# A minibinder for a PEP-CTERM sorting domain-containing protein

The target is a PEP-CTERM sorting domain-containing protein from Betaproteobacteria.

Target sequence: MKKQLGGIVAAAVLSLAAGTASANTLTFQGVIFTTTAVDSDTLELTIDNALAATGDWTGIQYLKSFELKDIGSISSATLAGWTYSANELNAHGCSGGAAGGACFYTTPATALSNHMVFDIDFTGTLDFSAPHLKVEFFQSLTQSKATGSLLSQTIPSVPEPQSYALLLAGLGAVGFVARRRKMR

Starting binder: GNMTKKEKKKRRKEIEKEINALVDAKDPANDQEIQQLLQEFFKLSENDEDLDTFNKLEAKYEKWYLSRR

The predicted pose of the binder on its target:
């Protein structure tokens, strides 16, 4: 097999098939950001692998604040354990002028783990198809400036699993019909 | 290389001028270059005054970026 990568790819494809069209994912400097529309009012953000970040995020230990924008018209938002602000995330935290996003922070900053899940409840007229994420990470609680890059990017949608299966066009390369009971 | 404080200040001023020119050009093809320059400015920032300048540059770019959506 393509070692562990082959197994991981198969699991990821099956996961995308099960939760199709609602997942968006972005990898930046080894950190994986995933959003999932749980329902019309709840967006789940996961942050994976943050303690193994690379590049200018090497050694990050804390998440102070993040913002989700381009998700429609937000009236209010709730995230358990976090403070919501309508202010824009900038180099000083949730302190910019309001620009239609939802900014979340904790005081003190939250310790990172390699699997973090944020289930965010919104009110308003929402659109979770192409959320834009901004995030601030820190190496220590005593620094005033976020470590490395201030990420500000749209989290792109992931193509449906059928598209990946076609791109992998090697469906016949392994060539075992009994193993391919769902072969298309 | 290790940049002196004076060299960092000079480079920050150059970036500020360049970001303003690129944003004022109103060309979406410049998005990646503007974002790379903003990241460089942030990394060169040494105090709250520098971060205030970064915030102004980012806000100017984001205002234009959002006007296109």
């Amino acid at each position: 097999m393509k070692k562990q990568l082959g197994g991981i790819v198969a699991a990821a494809v099956l996961s995308l098939a099960a939760g199709t069209a609602s997942a968006n994912t972005l990898t930046f400097q080894g950190v994986i950001f995933t959003t999932t529309a749980v329902d019309s009012d709840t967006l789940e953000l996961t942050i994976d692998n943050a303690l193994a970040a690379t590049g200018d995020w090497t050694g990050i230990q804390y998440l102070k604040s993040f913002e989700l924008k381009d998700i429609g018209s937000i009236s209010s938002a709730t995230l358990a354990g976090w403070t919501y602000s309508a202010n824009e995330l900038n180099a000083h935290g949730c302190s910019g002028g309001a620009a239609g996003g939802a900014c979340f922070y904790t005081t003190p900053a939250t310790a990172l783990s390699n699997h973090m899940v944020f289930d965010i409840d919104f009110t308003g007229t929402l659109d979770f198809s192409a959320p834009h994420l901004k995030v601030e990470f820190f190496q220590s609680l005593t620094q005033s400036k976020a470590t490395g890059s201030l990420l500000s990017q749209t989290i792109p949608s992931v193509p449906e699993p059928q598209s990946y299966a076609l791109l992998l066009a090697g469906l016949g390369a392994v060539g075992f019909v009994a193993r391919r009971r769902k072969m298309r | 290389g290790n940049m002196t404080k004076k060299e960092k200040k000079k480079r920050r001023k150059e970036i500020e001028k360049e970001i303003n020119a690129l944003v004022d050009a109103k060309d979406p093809a410049n998005d990646q270059e503007i974002q790379q320059l903003l990241q460089e400015f942030f990394k060169l920032s040494e105090n709250d005054e520098d971060l205030d300048t970064f915030n102004k540059l980012e806000a100017k770019y984001e205002k234009w970026y959002l006007s296109r959506r």

All structures and effects on binding described here are computed predictions, not measurements.

## The binder's second helix

The first candidate carries Q35K and, according to the prediction, binds about as well as the starting design. Neither glutamine nor lysine keeps a steady contact with the target here, so the added charge presumably has no partner. The starting design remains the running best.

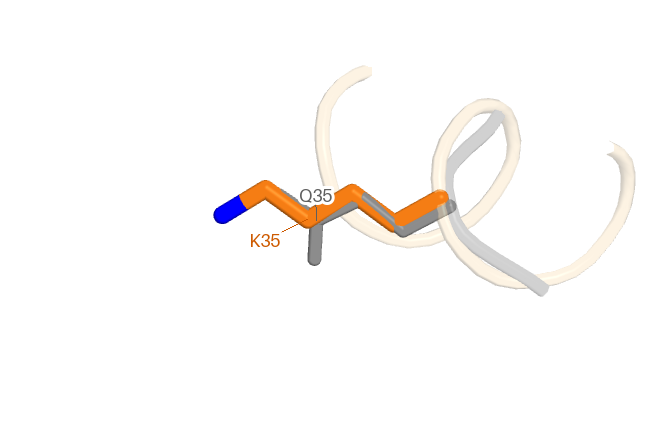
Q35K, with no target residue near enough to draw; close-ups show the old side chain in gray, the new in orange and target residues in blue. Throughout, dashed lines are the polar contacts of just the one model drawn; the text follows the consensus of the predictions, so the two can differ.

Under F42Y, predicted binding is essentially preserved. The phenylalanine lies against target A91, K145, A146, G148 and L150, with a backbone hydrogen bond to K145. Tyrosine keeps all of this except the G148 contact and adds a hydrogen bond to the backbone of target A146. Either aromatic ring seems to suit the site, and the edit is not adopted.

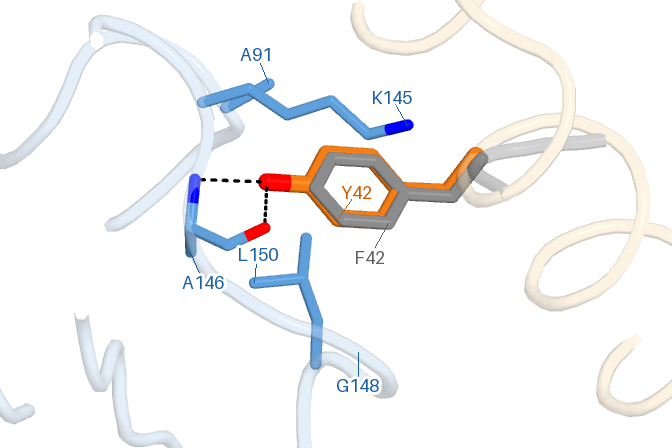
F42Y beside target A91, K145, A146, G148 and L150.

## The third helix and the C-terminal tip

The binder is next altered by E62H, and its modelled grip is greatly loosened. In the running best, E62 forms salt bridges with target K69 and K134, despite lying near the like-charged target E88. The variant cannot be placed reliably on the target. Histidine is mostly neutral, so a likely cause is the loss of a negative charge facing the lysines.

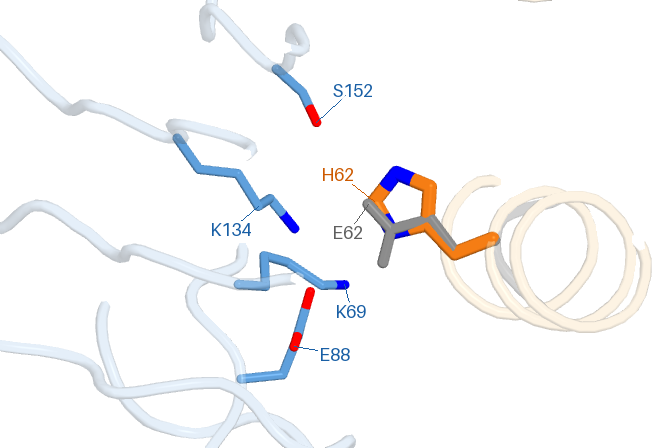
E62H laid onto the earlier design's pose, near target K69, E88, K134 and S152.

Adding R69Y should make binding much weaker, by the prediction. The binder's terminal arginine rests against target D70 and forms a salt bridge with it. Tyrosine offers bulk without the positive charge, which may be why no dependable binding arrangement emerges.

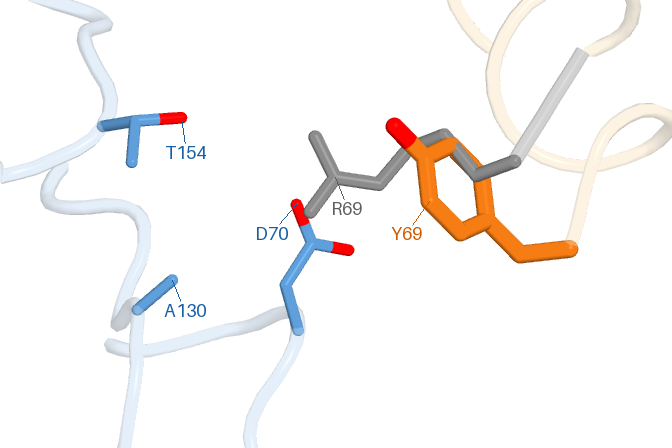
R69Y with target D70, A130 and T154.

For the L51E/E62I candidate, predicted affinity falls sharply, and the binder's position becomes uncertain. One edit puts a charge where leucine touches target A91 and H92; the other removes the carboxylate paired with target K69 and K134. Either could be costly, and the running best is still the starting design.

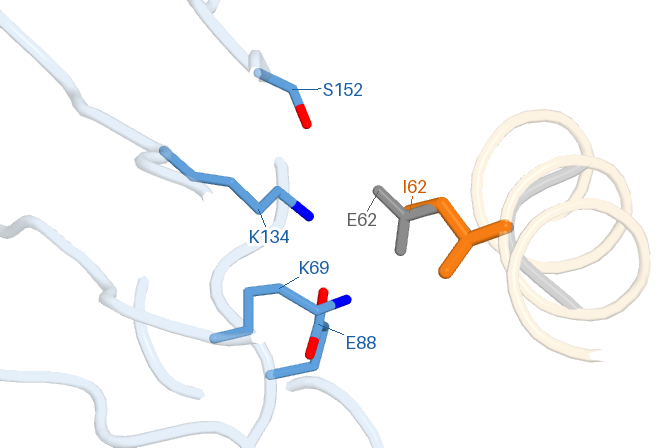
E62I laid onto the earlier design's pose, near target K69, E88, K134 and S152.

The L66F candidate is predicted to bind far better than the running best. Leucine only grazes target K69 and D70, whereas phenylalanine settles against both and reaches target H132. The larger, flat side chain appears to fill space that leucine leaves open. Its neighbours adjust too: binder Y65 now meets target H132, and binder E62 trades its salt bridge with target K69 for a hydrogen bond to target S152. L66F is carried forward.

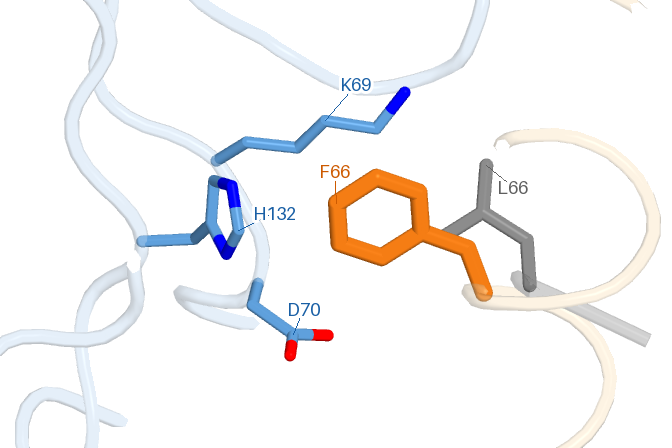
L66F beside target K69, D70 and H132.

With R69E, computed binding is severely impaired, and no reliable complex is found. In the new running best, the arginine both pairs with target D70 and hydrogen bonds to target T154. Glutamate would set one negative charge against another. Together with the tyrosine result, this suggests that the tip needs a positive side chain, and R69 stays.

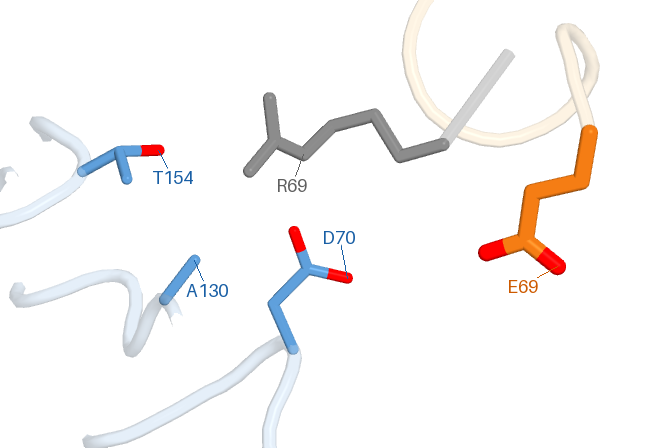
R69E laid onto the earlier design's pose, near target D70, A130 and T154.

## Contacts around target A91 and K134

The binder is altered by F42Y/E62D, and its predicted grip is thereby tightened. As before, Y42 gains a hydrogen bond to the backbone of target A146 while staying against target A91, K145 and L150. The shorter D62 keeps the salt bridge with target K134, gives up the hydrogen bond to target S152 and remains near target E88.

F42Y made little difference alone, but that was before L66F, and E62D is not tested separately. Neither edit can take sole credit, and the contacts do not clearly explain the gain. Both join L66F in the running best.

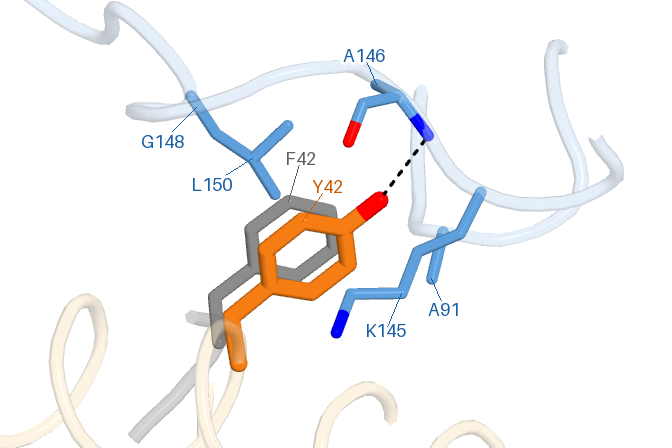
F42Y in the paired candidate, with target A91, K145, A146, G148 and L150.

Adding N55G is expected to make binding weaker. The asparagine fits against target N90 and A91 and hydrogen bonds to the A91 backbone. Glycine makes no lasting contact, and binder Y42 also loses touch with target A91. The missing side chain is a plausible cause, and glycine's flexibility may unsettle the third helix as well. N55 is retained.

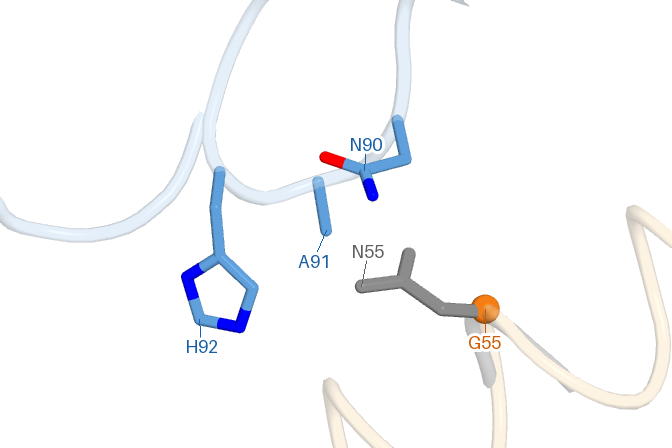
N55G beside target N90, A91 and H92.

For the Y42M candidate, modelled affinity falls far below that of the running best, with no trustworthy placement of the binder. Methionine is hydrophobic, but it has neither a flat ring to lay against target A91, K145 and L150 nor a hydroxyl for the target A146 backbone. Since phenylalanine serves in earlier designs without a hydroxyl, the ring is probably the greater loss.

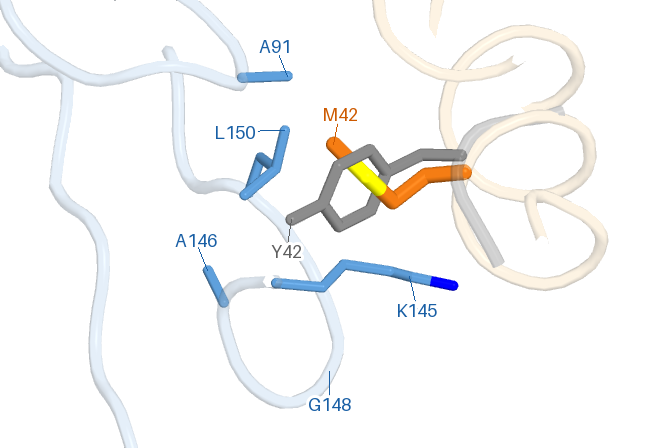
Y42M laid onto the earlier design's pose, near target A91, K145, A146 and L150.

## Paired positions across the binding face

According to the prediction, the F54L/D62N candidate binds far worse than the running best, and its geometry is unresolved. Binder F54 sits against target A91 and L150, which binder Y42 also touches, and leucine may be too small to cover that surface. Asparagine keeps roughly the shape of D62 but lacks the charge for a salt bridge with target K134. Both edits look conservative, yet their shares in this large loss cannot be separated.

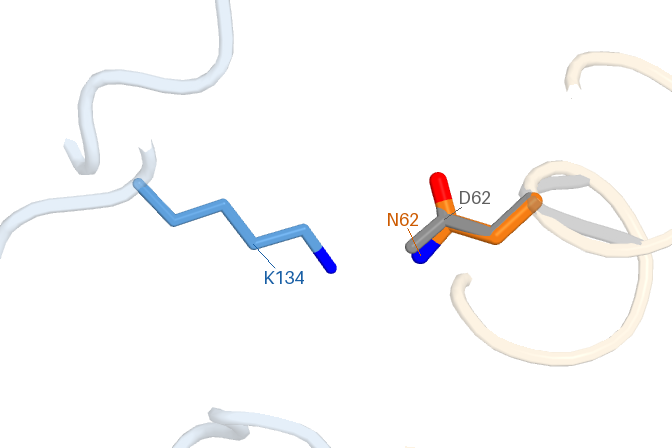
D62N laid onto the earlier design's pose, near target K134.

Under E58K/F66L, predicted binding is heavily impaired, leaving no convincing complex. F66L removes the ring that meets target K69, D70 and H132, reversing an earlier gain. Binder E58, which forms a salt bridge with target K134 in the starting design, only brushes target L89, N90 and K134 in the running best. A lysine there could still repel K134 and add to the damage.

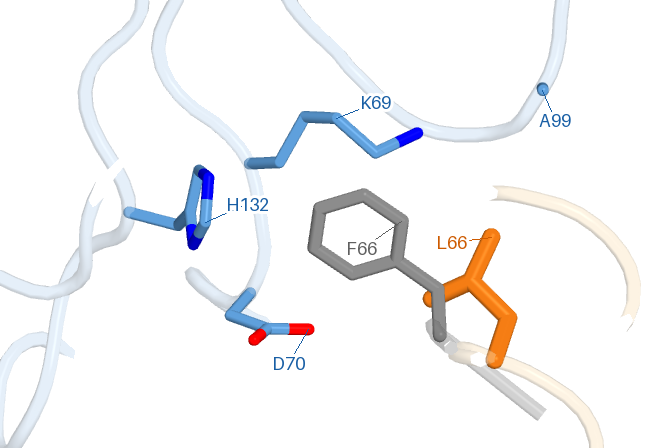
F66L laid onto the earlier design's pose, near target K69, D70, A99 and H132.

When the binder is altered by N55H/F66H, its computed grip is greatly loosened and its placement is in doubt. At position 55, a bulkier ring may fail to reproduce asparagine's hydrogen bond to the target A91 backbone. At position 66, histidine is smaller and more polar than phenylalanine and may fit less well against target K69, D70 and H132. Either change, or both, could be responsible.

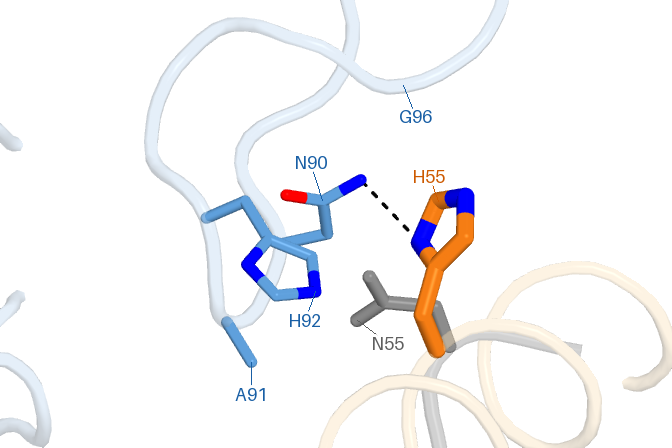
N55H with target N90, A91, H92 and G96.

Adding F54Q/D62S is expected to make binding much weaker, again without a clear bound arrangement. Glutamine brings a polar amide to the nonpolar side chains of target A91 and L150, while serine cannot form the salt bridge with target K134. The result echoes F54L/D62N, although neither candidate isolates position 54.

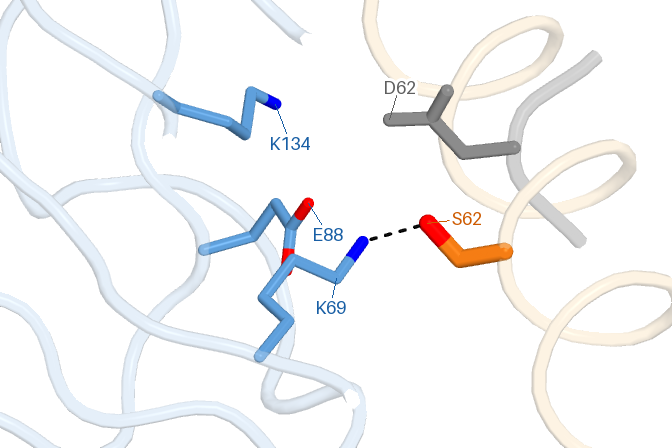
D62S with target K69, E88 and K134.

For the Y42A/D52I candidate, predicted affinity falls steeply, and the binder has no well-defined position on the target. Alanine strips away the ring lying against target A91, K145 and L150, and isoleucine's side chain cannot replace the hydrogen bond from D52 to target H92. Given the methionine result, losing the ring might suffice, so the importance of D52 remains open.

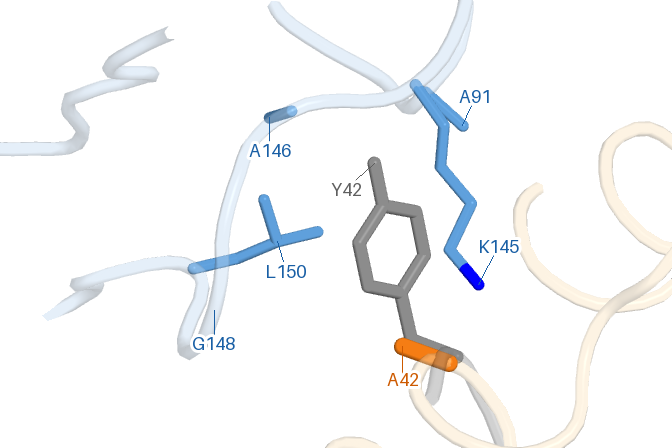
Y42A laid onto the earlier design's pose, near target A91, K145, A146 and L150.

## The interface as a whole

The best design overall carries F42Y/E62D/L66F and is predicted to bind far better than the starting design, with a confidently modelled interface.

Final binder: GNMTKKEKKKRRKEIEKEINALVDAKDPANDQEIQQLLQEFYKLSENDEDLDTFNKLEAKYDKWYFSRR

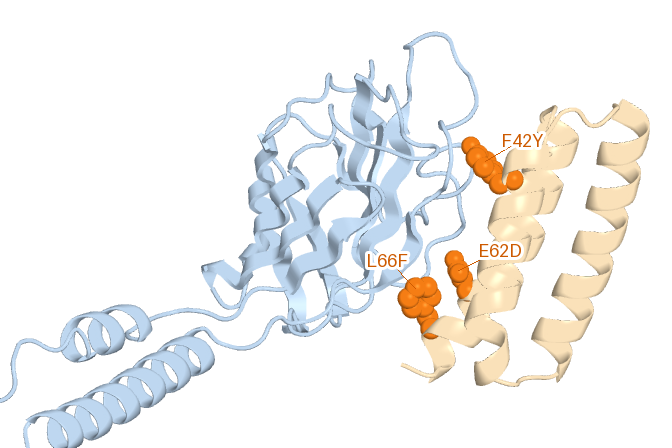
The final complex, with the target in pale blue, the binder in pale orange and the side chains changed by F42Y/E62D/L66F as orange spheres.

The predictions favor a binder with aromatic rings at two sites: phenylalanine at position 66, against target K69, D70 and H132, and tyrosine or phenylalanine at position 42, against target A91, K145 and L150. They also favor complementary charges, with an acidic residue at 62 facing target K134 and arginine at 69 facing target D70. Asparagine at 55 supplies a hydrogen bond to the target A91 backbone.

Binder L51, D52, F54 and E58 are sensible to keep, though the evidence is weaker because each is changed only alongside another edit. The changes to avoid, on these predictions, are losing the ring at 42, returning to leucine at 66, removing the side chain at 55, neutralizing position 62, and neutralizing or reversing the charge at 69.